# Antibody design against a Streptomyces carrier domain-containing protein

The target is a carrier domain-containing protein from Streptomyces, possibly just one domain of it.

Target sequence, whose residues carry no prefix: MKVSTQDQVAEVWRELLELDAVAVDQDFFELGGHSMLAVQVLYRLTEVTGVELALEDFFELGTIEEVAAELDRQRADRPAAELVFEGEL

Starting antibody Fv, with heavy (H:) and light (L:) chains each numbered sequentially: VH: DVQLQESGPSLVKPSQTLSLTCSVTGDSISTNPWSWIRKFPGNRLEYMGFVAFFDLTFYNPSLKSRISITRDTSKNQYYLDLNSVTTEDTATYYCANFGLEYWGQGTLVTVSA VL: DIVLTQSPATLSVTPGNSVSLSCRASQSVSKVLHWYQQKSHESPRLLIKYASTLESGIPSRFSGSGSGTDFTLSINSVETEDFGMYFCQQELSLPLTFGGGTKLEIK

Modelled complex:
């Protein structure tokens, strides 16, 4: 089974903020984040999830759980052309 | 060691596009943000923006739609285009790495009729 | 935009004396505040990161302190090579912003 999106986001937070544990509802900037670190987080999230979250959306969302939910939403909104590969099942 | 070098014209006429190149050695421009900053007469510094992975960009809202920052990772270069310049765009232009730790030497661009 | 206000605009000092330069932010920047020196005809040189961390190769007579909105750069026993411009810069939010600078000059 795949790791949940929230677990993937939490791992990126822990790694880049250098924290052992993180609350999924605590704001990135309250955890010691800042603007240039946020850009690195976006890079890692794109690598891990394949979804290119907009920089402005990241700043508005701010928490692991909100970012994960938005990544899941954008994944679910993919164009119909991407859905036709269902033959892979 | 990371080194950055600005190049481009030193004189640009009003309404034209100011175009500069930053050549980077000692590090790759592929992932982290790479920035443009300018310093006006009178010592005011303005962060202009960056380009990063997957051509992600940030532009200072003060520059609105006049600015474009692009890159060519095969040349390890990134570029500034500033459209519709006026004499108020006269400044020394710097490129700089992610943490603004390494700066180019700067290039003075004068906008004059 | 986060506005950084530096004071004084000009600081005249005799070499050997100590000085402090102020940077105040319009809203909290936590400790994400950096200090630069710029001498005539040179590029900015990073001195202090995150309010208080001295960059490699910077003399120990430089130190920084503060958090939130009030920050200080201190130079203990100013040397003739220290004269020039000093800027603070915040990295908490985009766009990155700089203070207006303090000119350190010989008295």

All structures and effects on binding described here come from computation, not experiment.

1. H:Pro33, in CDR-H1, rests against the target's Met36 and Val39. What does H:Pro33→Ile do to the starting design, our initial template? The swap is predicted to be very damaging, and no reliable bound structure emerges. Isoleucine keeps the hydrophobic character, so the loss may lie in proline's compact shape or its restraint on the backbone.

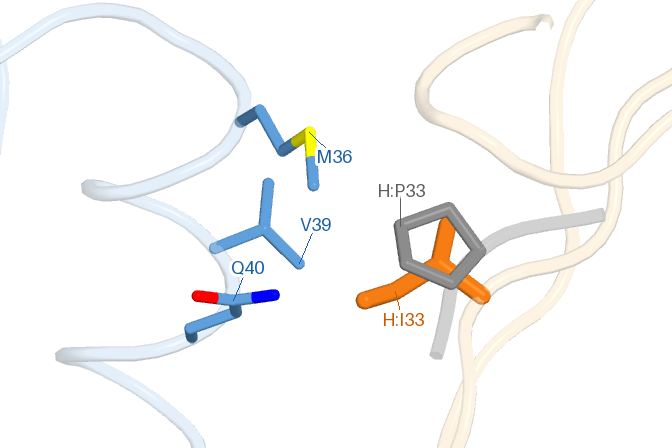
H:Pro33→Ile beside target Met36, Val39 and Gln40, with the old side chain gray, the new one orange and target residues blue. Throughout, dashed lines are the polar contacts of just the one model drawn; only those that persist from model to model count as bonds in the text.

2. How does H:Pro33→Asp fare against the same Met36 and Val39? It ranks far lower, with no trustworthy placement on the target. Besides removing the ring, it would put a charge against two nonpolar side chains, which is probably costly.

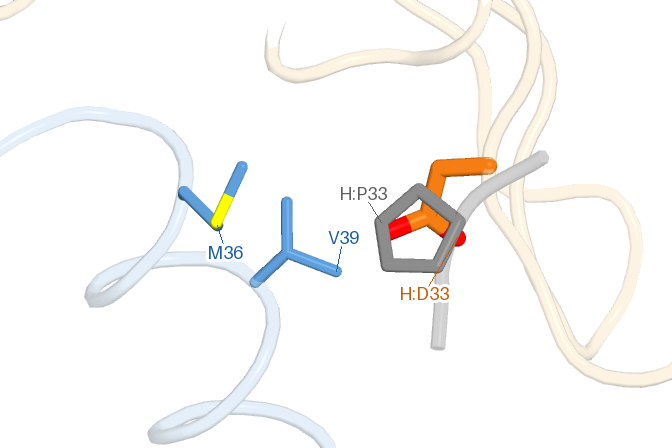
H:Pro33→Asp with target Met36 and Val39.

3. H:Phe53, in CDR-H2, lies against Val39, Leu42 and Tyr43, while H:Phe98, in CDR-H3, touches Met36 and Gln40. What follows from H:Phe53→Val + H:Phe98→Gln? The predicted effect is strongly negative, and the binding geometry becomes uncertain. Losing two large nonpolar surfaces from the same target helix is a plausible cause, but this trial cannot divide the blame.

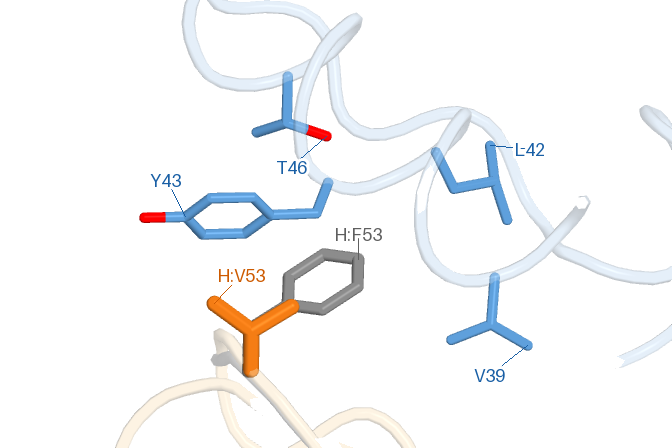
H:Phe53→Val, laid onto the template's pose, with target Val39, Leu42, Tyr43 and Thr46.

4. H:Phe50, in CDR-H2, presses on Met36 and Val39, and L:Leu92, in CDR-L3, forms a backbone-to-backbone hydrogen bond with Ser35. Where does H:Phe50→Tyr + L:Leu92→Tyr land? It comes out far behind in the prediction, without a dependable model of the complex. A hydroxyl may be unwelcome in the nonpolar contact at H:50, or a large ring may crowd L:92. Either or both could be responsible.

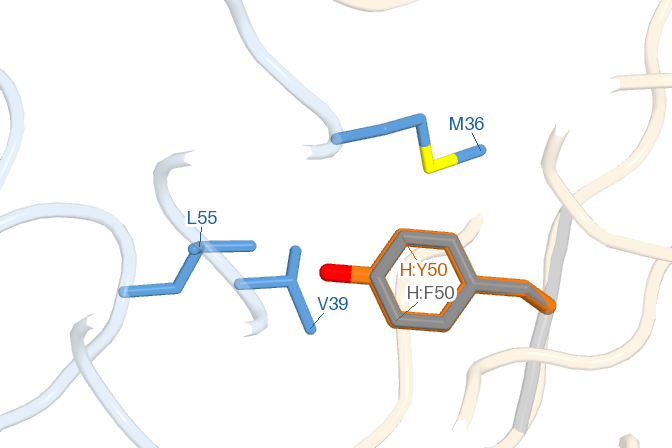
H:Phe50→Tyr, laid onto the template's pose, with target Met36, Val39 and Leu55.

5. What does H:Phe53→Leu do to the position that covers Val39, Leu42 and Tyr43? It is expected to reduce affinity sharply, and the antibody finds no convincing pose. Leucine is hydrophobic too, which suggests that this patch needs the reach and flat face of the ring. The valine in trial 3 also lacked these.

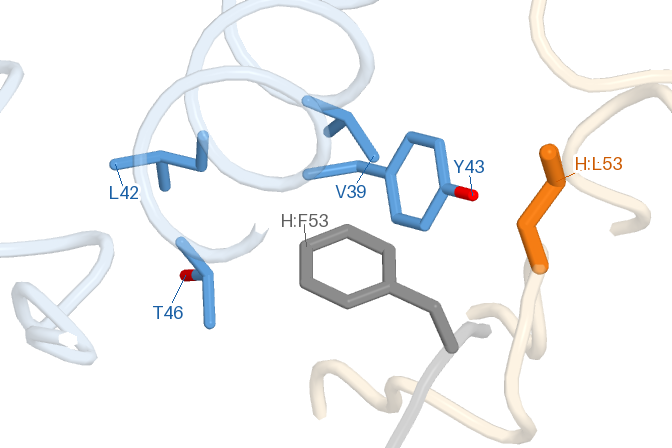
H:Phe53→Leu with target Val39, Leu42, Tyr43 and Thr46.

6. H:Phe54, in CDR-H2, touches Thr46, and L:Tyr50, in CDR-L2, hydrogen-bonds to the target's His34. What is the effect of H:Phe54→Leu + L:Tyr50→Phe? The pair is predicted to be advantageous and becomes the template. H:Leu54 now lies against Glu52, in a target loop, while L:Phe50 packs against His34 without the hydrogen bond. Leucine may settle more easily at its site, or ring packing may suit His34 well enough, but neither swap can be credited alone.

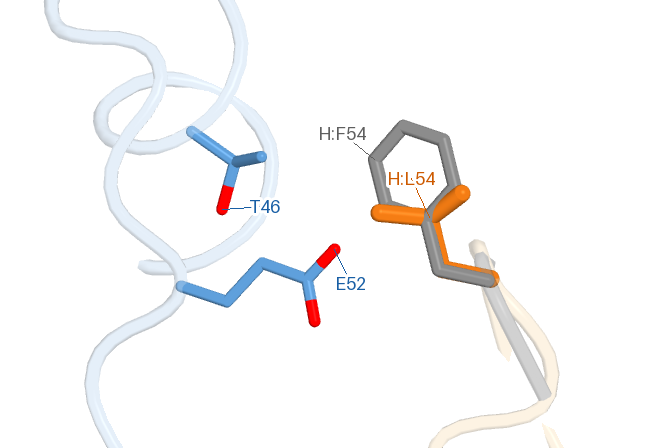
H:Phe54→Leu with target Thr46 and Glu52.

7. L:Leu92 holds Ser35 through a hydrogen bond between backbones. How does L:Leu92→Asn compare with the template? It ranks lower, although that bond survives, so the contacts do not explain the drop. Leucine's nonpolar side chain may help seat the loop in a way that asparagine cannot.

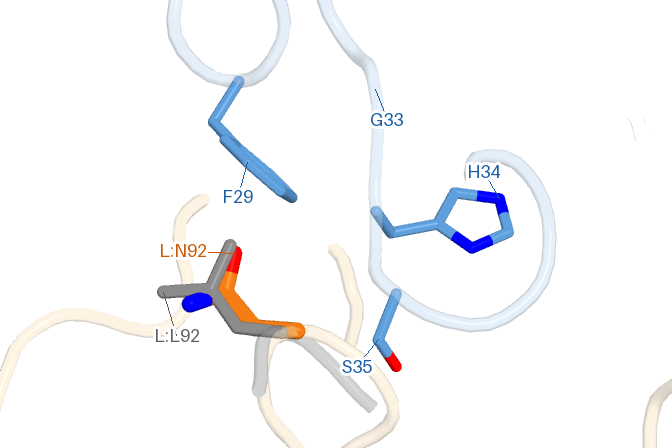
L:Leu92→Asn with target Phe29, Gly33, His34 and Ser35.

8. What happens when H:Phe50→Pro replaces the ring that sits on Met36 and Val39? The predicted effect is negative. Proline only grazes Val39 and Tyr43, and the neighboring contacts shift. The backbone of H:Val51 gains a hydrogen bond to Tyr43, and H:Phe53 trades Leu42 for Thr46 and Glu47. H:Thr31 loses Tyr43, and H:Leu54 loses Glu52. The antibody seems to resettle without the ring, and the new contacts apparently fail to repay the lost packing.

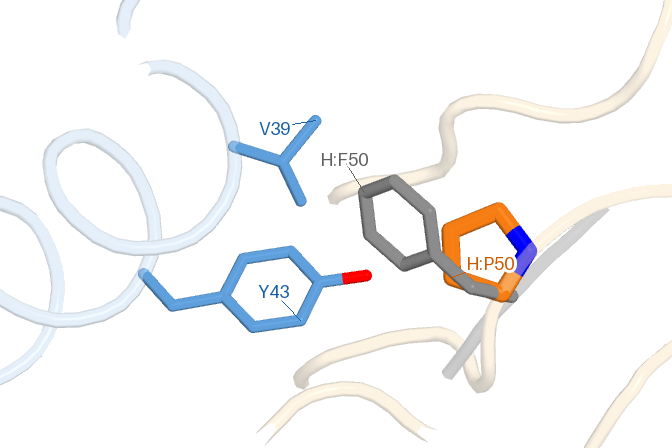
H:Phe50→Pro, with the old binder laid onto the new pose, beside target Val39 and Tyr43.

9. H:Thr31, in CDR-H1, leans on Tyr43. What does removing a methyl group with H:Thr31→Ser do? The variant comes out behind in the prediction. Serine keeps the hydroxyl but makes no consistent contact with the target, so threonine's methyl probably supplies the packing against the tyrosine ring.

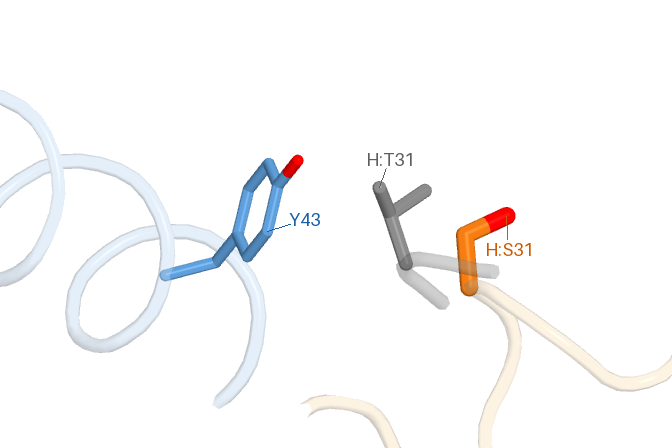
H:Thr31→Ser with target Tyr43.

10. How does H:Pro33→Leu do in proline's place against Met36 and Val39? It ranks far lower and yields no credible bound arrangement. Leucine branches farther from the backbone than isoleucine, yet the result is similar. This again points to proline's small size or rigidity as the feature that matters.

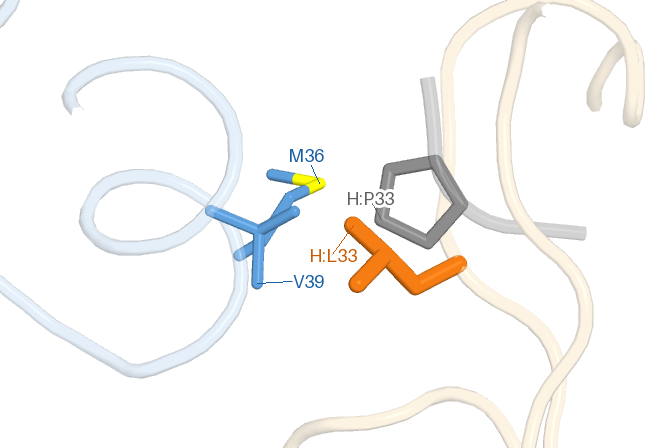
H:Pro33→Leu with target Met36 and Val39.

11. In the template, L:Glu91 of CDR-L3 hydrogen-bonds to His34, makes two backbone-mediated hydrogen bonds with Ser35 and packs against Met36. What comes of shortening it with L:Glu91→Asp? The swap is predicted to be tolerated, ranking about level, and the template keeps glutamate. Aspartate retains the hydrogen bonds and adds another to Ser35, but loses the Met36 contact. The gain and loss may roughly cancel.

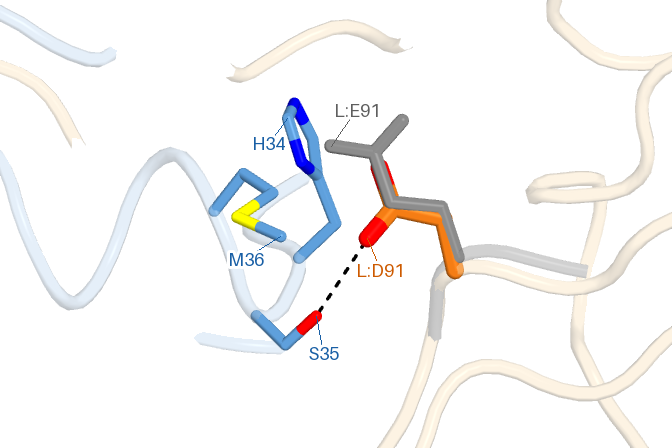
L:Glu91→Asp with target His34, Ser35 and Met36.

12. H:Phe98 sits against Met36 and Gln40. Which way does H:Phe98→Met move the design? It is expected to enhance affinity, and it joins the template. Methionine touches the same two residues, while H:Phe58 loses its contact with Leu55, so the contacts alone do not account for the gain. A flexible, nonpolar chain may fit here better than a rigid ring. The similarly flexible but polar glutamine of trial 3 offers no clean comparison, because it came with another swap.

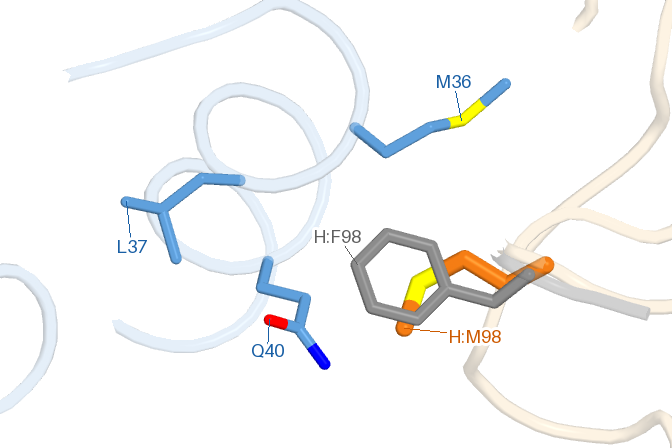
H:Phe98→Met with target Met36, Leu37 and Gln40.

13. What if H:Pro33→Tyr offers Met36 and Val39 an aromatic ring in place of proline? The swap is predicted to be severely damaging, leaving the complex without a well-defined structure. Tyrosine is probably too large for the site and, like isoleucine, aspartate and leucine, it cannot restrain the backbone as proline does.

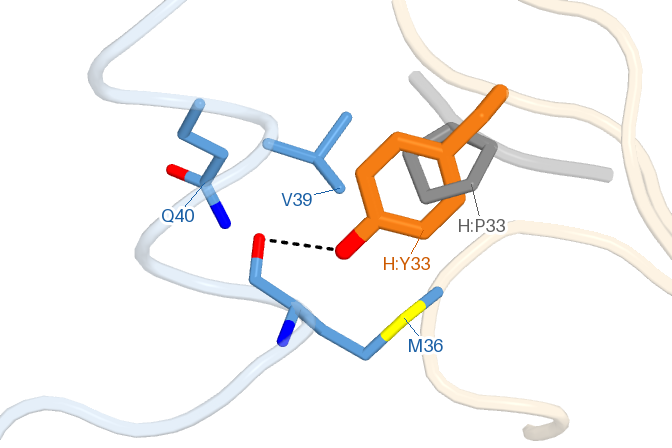
H:Pro33→Tyr with target Met36, Val39 and Gln40.

14. L:Ser93, in CDR-L3, only brushes Ser35. What does L:Ser93→Leu bring? It comes out ahead in the prediction and is carried into the template. Leucine makes light contact with Phe29 as well as Ser35, and H:Phe58 regains Leu55. Extra nonpolar surface near Phe29 or a small adjustment of the whole interface may help, though such faint contacts leave the reason uncertain.

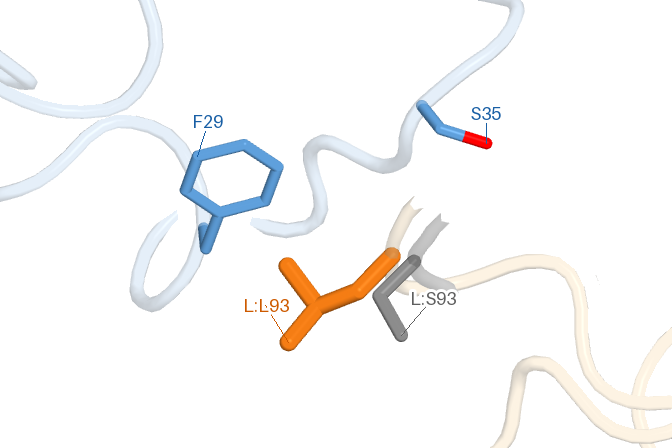
L:Ser93→Leu with target Phe29 and Ser35.

15. L:Leu96, also in CDR-L3, packs against Met36. How does L:Leu96→Ser turn out? It ranks lower, and the template keeps leucine. Serine has no lasting contact with the target, and L:Glu91 loses its hydrogen bond to His34. The small polar side chain probably leaves a gap beside Met36 and loosens the neighboring interactions.

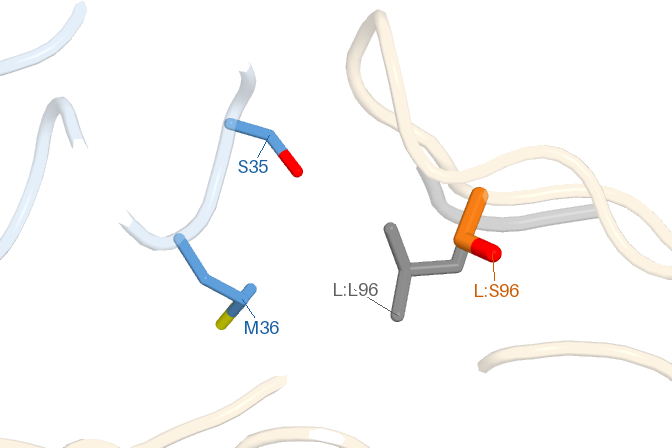
L:Leu96→Ser with target Ser35 and Met36.

The best design overall is the template from trial 14, carrying H:Phe54→Leu + L:Tyr50→Phe + H:Phe98→Met + L:Ser93→Leu. It ranks far higher than the starting design, and its interface is predicted with confidence.

Final sequence: VH: DVQLQESGPSLVKPSQTLSLTCSVTGDSISTNPWSWIRKFPGNRLEYMGFVAFLDLTFYNPSLKSRISITRDTSKNQYYLDLNSVTTEDTATYYCANMGLEYWGQGTLVTVSA VL: DIVLTQSPATLSVTPGNSVSLSCRASQSVSKVLHWYQQKSHESPRLLIKFASTLESGIPSRFSGSGSGTDFTLSINSVETEDFGMYFCQQELLLPLTFGGGTKLEIK

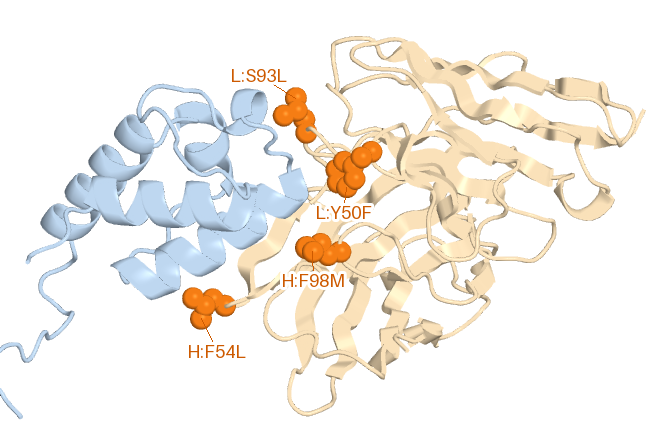
The final complex, with the target pale blue, the antibody pale orange and the side chains that differ from the start shown as orange spheres.

The predictions favor a close nonpolar fit around the target's Met36 and Val39. H:Pro33 and H:Phe50 touch both, while H:Met98, L:Leu96 and L:Glu91 further enclose Met36. They favor proline at H:33, phenylalanine at H:50, methionine over phenylalanine at H:98, and leucine over serine at L:96. Farther along the helix, Leu42 and Tyr43 appear to want the aromatic ring of H:Phe53, with the methyl-bearing H:Thr31 also against Tyr43.

The modelled polar anchor is at His34 and Ser35, held by L:Glu91 and the backbone of L:Leu92. Either acidic residue serves at L:91, while leucine is preferred to asparagine at L:92 and to serine at L:93. H:Leu54 beside Glu52 and L:Phe50 against His34 are favored as a pair. The final model also has H:Asn32 hydrogen-bonded to Gln40, H:Phe58 on Leu55, L:Val32 and L:Leu92 on His34, and L:Leu94 on Ser35 and Phe59, though no trial isolates these contacts.

Above all, the predictions argue against replacing H:Pro33 or trading H:Phe53 for a smaller aliphatic residue. They also disfavor proline at H:50, tyrosines at H:50 and L:92 together, and trimming H:31 or L:96 to serine.